Engineer: The target is the bacterial UPF0102 protein DRQ33_04895, with this sequence: MSIDKKRPGRQGENMAVKYLTERGYKISHRNWYCRWGELDIIAISPDDVLVFVEVKSGRSKKFGEPVEWITHTKREHLLESARQFILENQIDDVPLRFDVITIDLASGKIKHFINAFGAD

The starting minibinder is: SLEERIASFKEKYAEERAYLRELEAEYRANPGSEEIRQDMIDTANNLLNLAMIIEELERELRQ

A model of the two together, with the target as the first chain:
């Protein structure tokens, strides 16, 4: 049993990575930090979309609606962080989106909300 | 606020540092584990990045 069980946030993130890779996503970065905050998972979808994935995990079944998970300020910070990532990695004109993955750590149930908030 | 963001990054730094210490202990018990070794490298890189961000923001706060 890995050290992940001592860090519930990492356990959820590891499960999200496995979920995405099983569905053909390529993981580019994890826990990418910049001055506005952290991008949990940065991946390339099977359709070549740059995807910024926020992971929400816990031992409660209550996650609410996607809009309830991302405050206005958090959304602004995620957008600025994504822009910074794009600039630093010299990424040119690729389609992008923001997804949310929720993980109930008690049941192991995973939900993937594609395009959970707009950048389109 | 800038102060709140600095505090948040310092909390993350402390968490990553504690995690690295746990990984180091586990690696001593499993010195051949490539999985633990890679985790240690990634965590150390995260600490460097966080330290640079904190320094930059603290410099801004002093202005």
């Amino acid at each position: 049993m890995s050290i992940d069980k001592k860090r519930p946030g990492r356990q959820g993130e590891n499960m999200a990575v496995k979920y995405l890779t099983e569905r053909g996503y390529k993981i580019s970065h994890r826990n990418w930090y910049c001055r506005w905050g952290e991008l949990d998972i940065i991946a390339i979808s099977p359709d070549d979309v740059l995807v910024f994935v926020e992971v929400k995990s816990g031992r409660s079944k209550k996650f609410g609606e996607p809009v309830e998970w991302i405050t206005h300020t958090k959304r602004e910070h995620l957008l600025e962080s994504a822009r910074q990532f794009i600039l630093e990695n010299q990424i040119d004109d690729v389609p992008l989106r923001f997804d949310v993955i929720t993980i109930d750590l008690a049941s192991g149930k995973i939900k993937h909300f594609i395009n959970a908030f707009g950048a389109d | 606020s800038l102060e709140e963001r600095i505090a948040s990054f310092k909390e993350k730094y402390a968490e990553e540092r504690a995690y690295l210490r746990e990984l180091e202990a586990e690696y001593r018990a499993n010195p051949g584990s490539e999985e633990i070794r890679q985790d240690m490298i990634d965590t150390a890189n995260n600490l460097l990045n966080l330290a640079m961000i904190i320094e930059e923001l603290e410099r801004e706060l002093r202005q």

Analyst: All structures and outcomes here are computed predictions, not measurements.

Engineer: The first swap is N49K, in the binder's second helix. The starting design has no reliable pose, so Asn49 has no known partner. Where does the variant stand in predicted binding?

Analyst: Ahead, and it becomes the incumbent. Lys49 hydrogen-bonds to the backbone of target Tyr33 and lies against that residue. Lysine's longer reach probably anchors the binder on this loop.

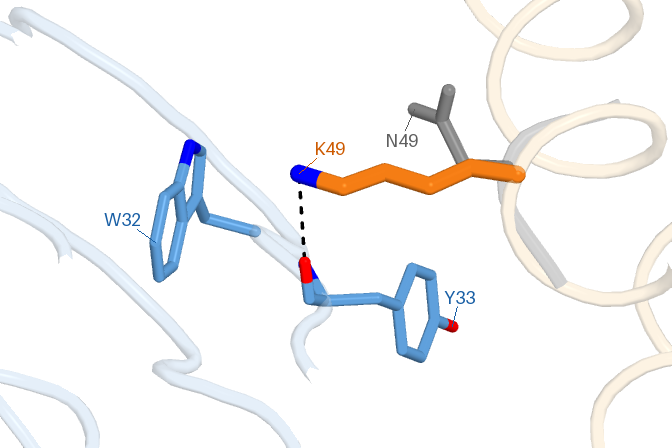
N49K beside target Trp32 and Tyr33, with the old side chain gray, the new one orange and target residues blue. Throughout, dashed lines are the polar contacts of just the one model drawn; the text goes by what most predictions agree on, which may be fewer bonds.

Engineer: Next is F9Y+L50T. Phe9, in the first helix, rests on target Arg35 and Gly37, and Leu50 on Tyr33. Is this a stronger predicted binder?

Analyst: No, far weaker, with no dependable pose. Both swaps add a hydroxyl to a nonpolar contact, and either could be responsible.

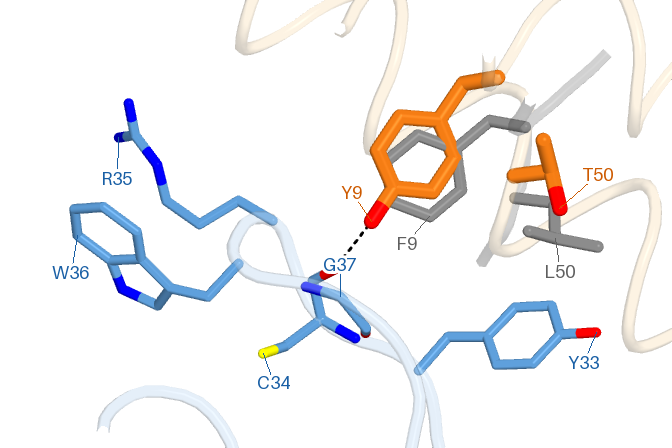
F9Y+L50T beside the target's Tyr33 to Gly37.

Engineer: In Y19F+N46R, first-helix Tyr19 starts against target Arg7 and Arg10, and second-helix Asn46 against Tyr33. Is predicted binding worse?

Analyst: No, it's comparable, so the incumbent stays. Phe19 keeps both contacts and adds target Ile3, suggesting the hydroxyl is dispensable. Arg46 still meets Tyr33 but brings its positive charge near Arg10.

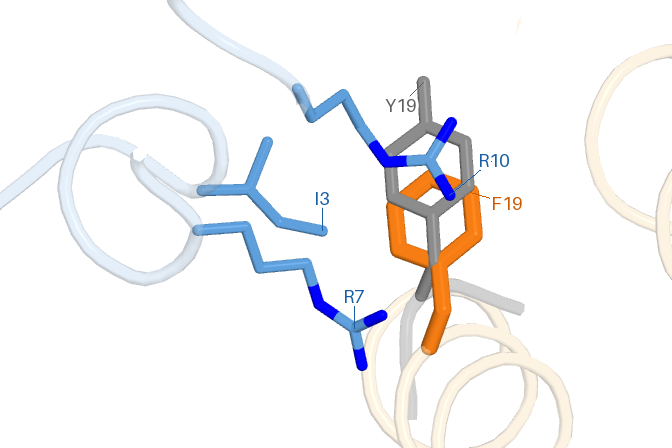
Y19F with target Ile3, Arg7 and Arg10.

Engineer: What about F9E+K12I? Phe9 covers target Arg35 and Gly37, while Lys12, a turn along, forms a salt bridge with target Glu38. How does the prediction compare?

Analyst: It falls far behind, and the pose becomes uncertain. Charging a nonpolar contact and removing a charge pair could both hurt.

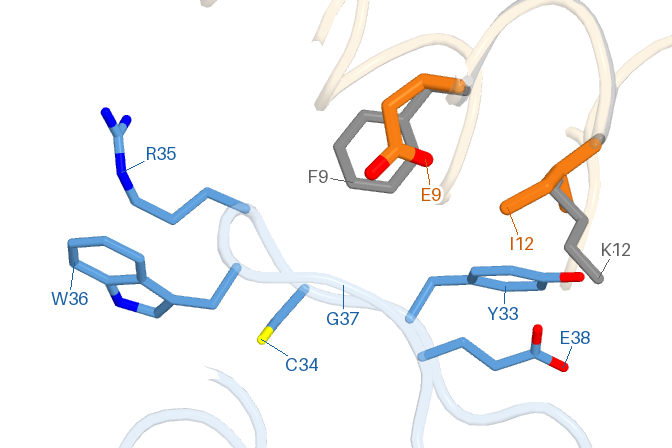
F9E+K12I laid onto the earlier pose, beside the target's Tyr33 to Glu38.

Engineer: Take E15D+Y19F. Binder Glu15 has no consistent partner, and Tyr19 lies on target Arg7 and Arg10. Is binding predicted to strengthen?

Analyst: No, it's about the same, and neither swap is kept. Asp15 makes a backbone hydrogen bond with target Arg7 and Phe19 again reaches Ile3, without evident benefit.

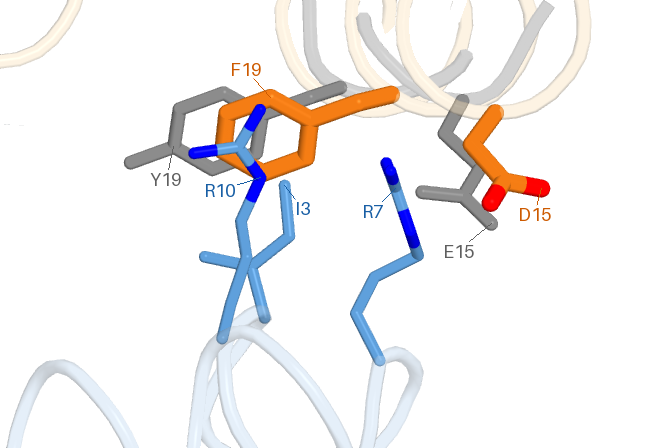
E15D+Y19F near target Ile3, Arg7 and Arg10.

Engineer: F9L+K49N changes the ring on target Arg35 and Gly37, and the lysine holding Tyr33. Is it worse in the model?

Analyst: Yes, far worse, with no reliable pose. Asn49 restores the start's residue, so losing the lysine's backbone bond is a plausible cause, though Leu9 may contribute.

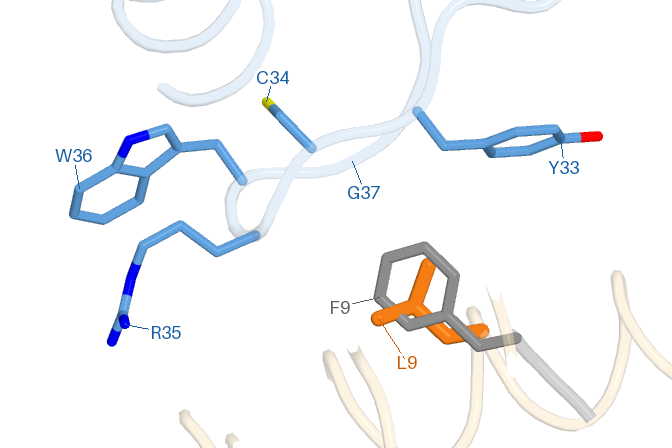
F9L beside the target's Tyr33 to Gly37.

Engineer: Now E22P+I53H. First-helix Glu22 grazes target Ile3, and second-helix Ile53 sits on Tyr33 and Cys34. Where does the prediction put it?

Analyst: Far behind, without a settled pose. Proline can disrupt a helix, and histidine puts a polar ring at a hydrophobic contact. The two effects can't be separated.

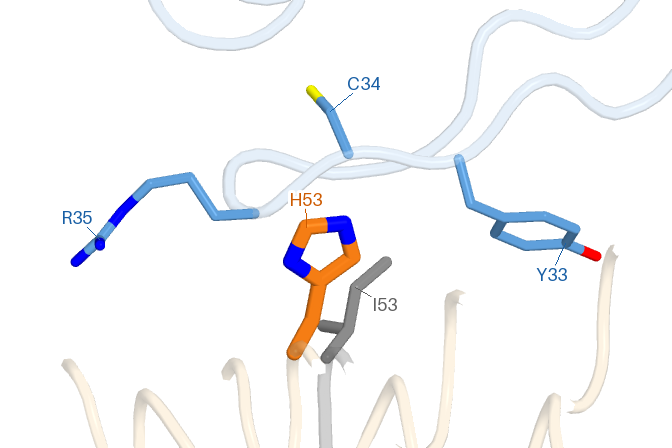
I53H with target Tyr33, Cys34 and Arg35.

Engineer: E15D+N46R changes the unpartnered Glu15 and the Asn46 lying on target Tyr33. Is the modelled binding stronger?

Analyst: Yes, and both swaps carry forward. Arg46 spans target Asn31 and Tyr33, perhaps enough to outweigh repulsion from Arg10, while Asp15 only brushes Arg7. Each gave no gain when paired with Y19F, so neither earns sole credit.

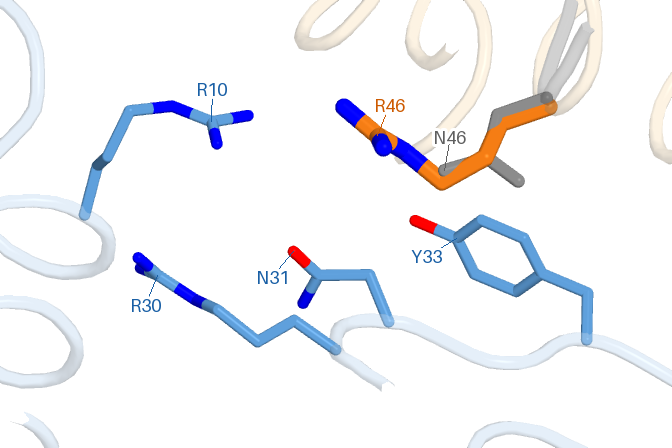
N46R among target Arg10, Arg30, Asn31 and Tyr33.

Engineer: Then R5N+F9L. Binder Arg5 touches target His77 and hydrogen-bonds to Arg35's backbone, close to its positive charge. Phe9 rests on Arg35 and Gly37. Does predicted binding suffer?

Analyst: No, it improves, making this the incumbent. Asn5 lightly touches target Arg35, Trp36 and His77, and Leu9 keeps Arg35. Binder Glu16 gains contact with Tyr33 and Ile53 with Arg35, while Lys49 stops packing against Tyr33. Relief of charge repulsion may help, though the swaps aren't isolated. Leu9 is tolerated here, which points to K49N in the earlier pairing.

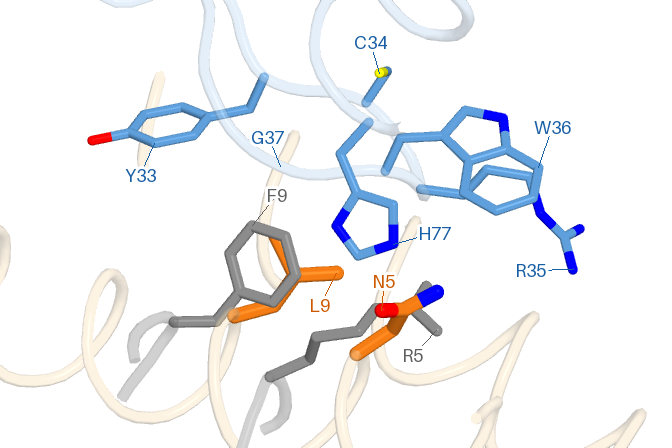
R5N+F9L with the target's Tyr33 to Gly37 and His77.

Engineer: How does S8F+E22D rank in predicted binding? Ser8 has no regular contact, while Glu22 now touches target Ile3 and pairs with Arg7.

Analyst: Ahead, so both swaps stay. Phe8 lies over target Gly37 and Glu38, and Asp22 preserves the glutamate's contacts. Binder Asn5 gains a hydrogen bond to Arg35's backbone, Ala18 gains a backbone bond with Arg7, and Leu9 leaves Arg35. Glycine leaves room for a flat ring, so Phe8 may help, but it isn't tested alone.

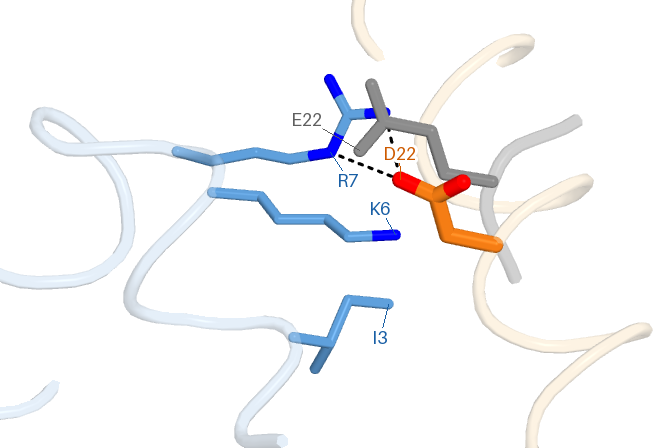
E22D beside target Ile3, Lys6 and Arg7.

Engineer: Consider A18L+Y19F. Ala18 has that backbone bond with target Arg7, and Tyr19 covers Ile3, Arg7 and Arg10. Is it predicted to bind more strongly?

Analyst: No, about as well, and the incumbent remains. Leu18 keeps the bond, which needs no particular side chain. Phe19 holds Ile3 and Arg10 but loses Arg7, at no apparent cost.

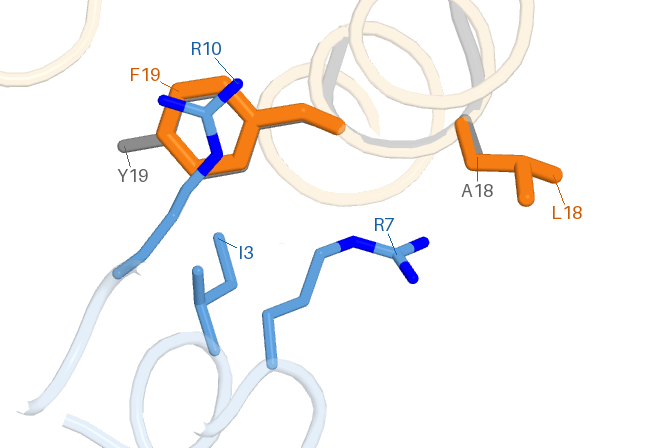
A18L+Y19F near target Ile3, Arg7 and Arg10.

Engineer: In K12S+I53F, Lys12 starts on target Tyr33 and paired with Glu38, and Ile53 spans Tyr33, Cys34 and Arg35. Is the computed binding worse?

Analyst: Yes, much worse. Ser12 still touches Tyr33 but loses the salt bridge, Phe53 loses Tyr33, and Asn5's bond to Arg35 disappears. A missing charge, a poorly fitting ring or both could explain it.

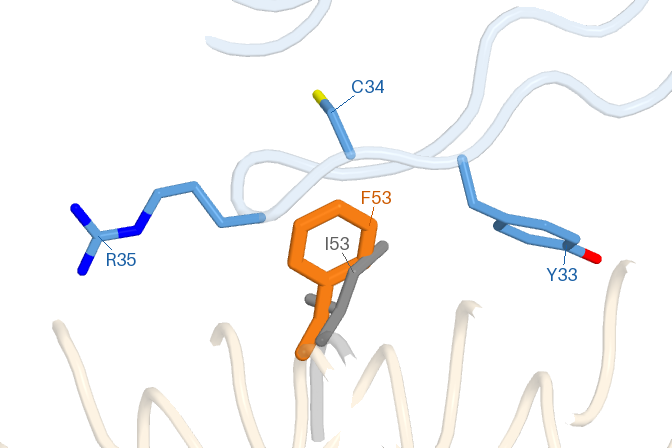
I53F against target Tyr33, Cys34 and Arg35.

Engineer: And K49A+I53M? Lys49 bonds to target Tyr33's backbone and now pairs with Glu88, while Ile53 covers Tyr33 through Arg35. Where does that land in the predictions?

Analyst: Far behind. Ala49 makes no lasting contact, and Met53 keeps Tyr33 and Cys34 but drops Arg35. This fits a need for lysine's reach and charge, though methionine may share the blame.

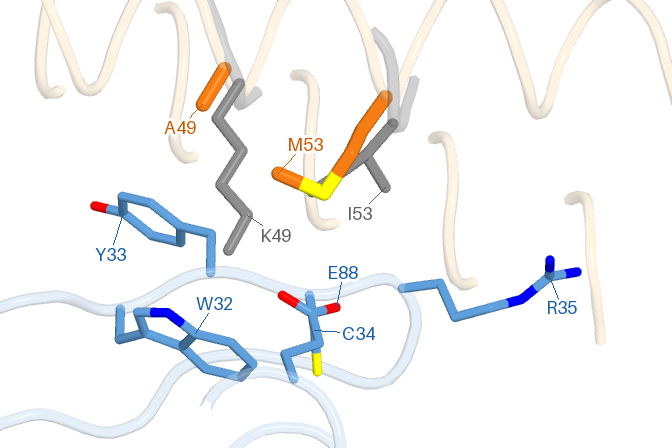
K49A+I53M with the target's Trp32 to Arg35 and Glu88.

Engineer: Next, E16D+L57K. Glu16 pairs with target Arg10 and both hydrogen-bonds to and lies against Tyr33. Second-helix Leu57 rests on Arg35. Is predicted binding stronger?

Analyst: No, far weaker, and the pose is no longer reliable. Aspartate may be too short to link both partners, and lysine would bring positive charge toward Arg35.

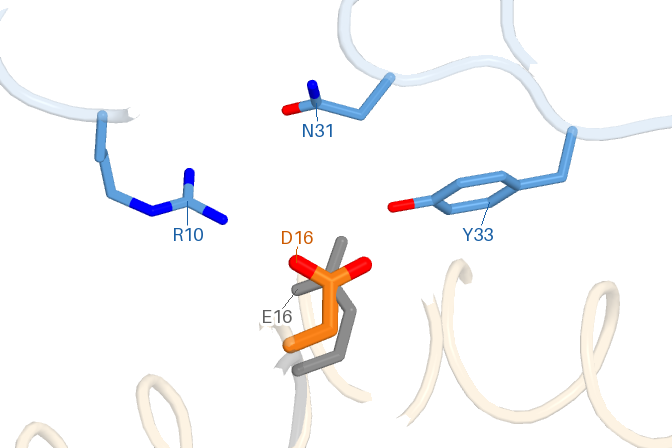
E16D laid onto the earlier pose, near target Arg10, Asn31 and Tyr33.

Engineer: Y19K+L50N replaces the ring on target Ile3, Arg7 and Arg10, and the leucine on Tyr33. Is it predicted to be worse?

Analyst: Yes, by a wide margin, with no clear pose. Lys19 would face two arginines without the ring that phenylalanine preserved. Asn50, like threonine earlier, makes a hydrophobic contact polar. Either might be enough.

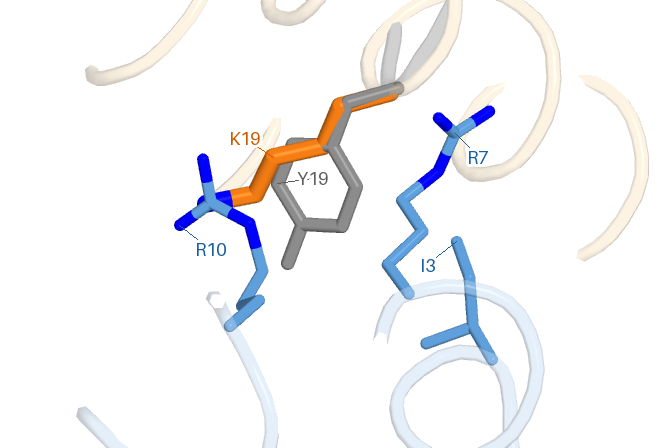
Y19K laid onto the earlier pose, beside target Ile3, Arg7 and Arg10.

Engineer: For F8L+L23F, Phe8 lies on target Gly37 and Glu38, and first-helix Leu23 on Ile3. Where does its predicted binding stand?

Analyst: Behind the incumbent. Leu8 only skims target Trp36 and Gly37, while Phe23 keeps Ile3. Binder Tyr19 gains a hydrogen bond to Arg10's backbone, and Ala18 loses its bond with Arg7. Reduced coverage at position 8 is a likely, unproven cause.

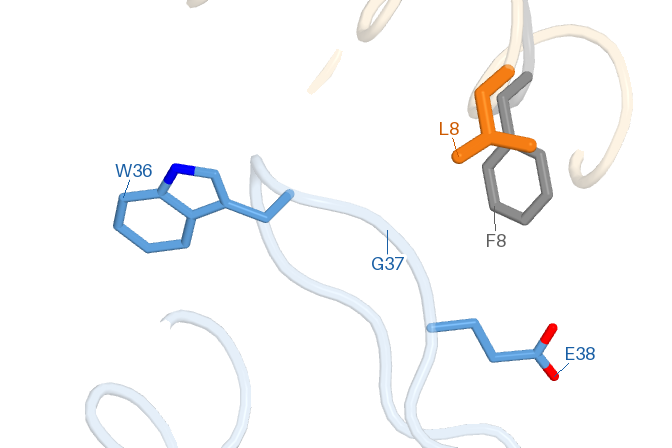
F8L beside target Trp36, Gly37 and Glu38.

Engineer: I53K changes the isoleucine on target Tyr33, Cys34 and Arg35. Is that a stronger binder in the model?

Analyst: No, far weaker, with no trustworthy pose. This single swap shows that position 53 matters, probably because lysine replaces snug hydrophobic packing with a positive charge near Arg35.

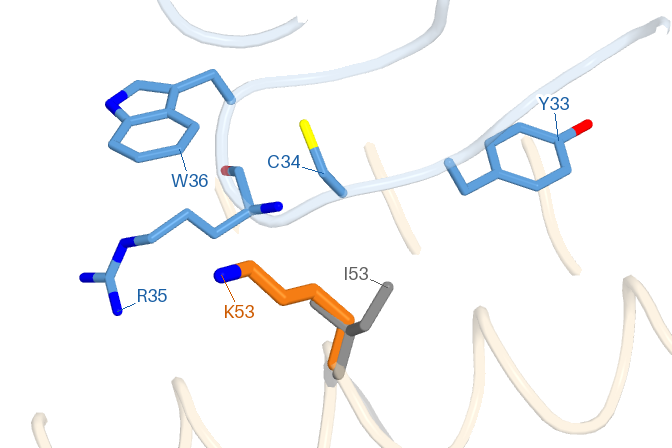
I53K laid onto the earlier pose, beside the target's Tyr33 to Trp36.

Engineer: Which design is best overall?

Analyst: The one carrying R5N+S8F+F9L+E15D+E22D+N46R+N49K. It is predicted to bind far better than the start, with a confident interface. Its sequence is: SLEENIAFLKEKYADERAYLRDLEAEYRANPGSEEIRQDMIDTANRLLKLAMIIEELERELRQ

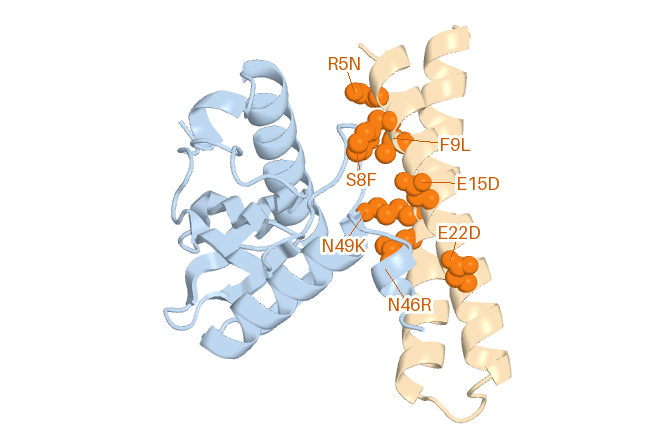
The final complex, with the target pale blue, the binder pale orange and side chains that differ from the start as orange spheres.

Engineer: What does this target want from a binder?

Analyst: The predictions favor gripping the target's Asn31 to Glu38 loop with both helices. On the second, Lys49 reaches the Tyr33 backbone and Glu88, while hydrophobic Leu50, Ile53 and Leu57 cover Tyr33 through Arg35. Arg46 lies on Asn31 and Tyr33, and Glu60 pairs with Arg35.

On the first helix, they favor neutral Asn5 by target Arg35, aromatic Phe8 over Gly37, positive Lys12 for Glu38, and a long acid, Glu16, linking Arg10 and Tyr33. The target's first helix suits an aromatic ring at binder position 19, an acid at 22 for Arg7 and a hydrophobe at 23 for Ile3.

They disfavor lysine at 53 and shortening Lys49. On evidence from paired swaps, they also caution against other replacements for Ile53, polar residues at 9 or 50, trimming Phe8, Lys12 or Glu16, lysine at 19 or 57, and proline within a helix.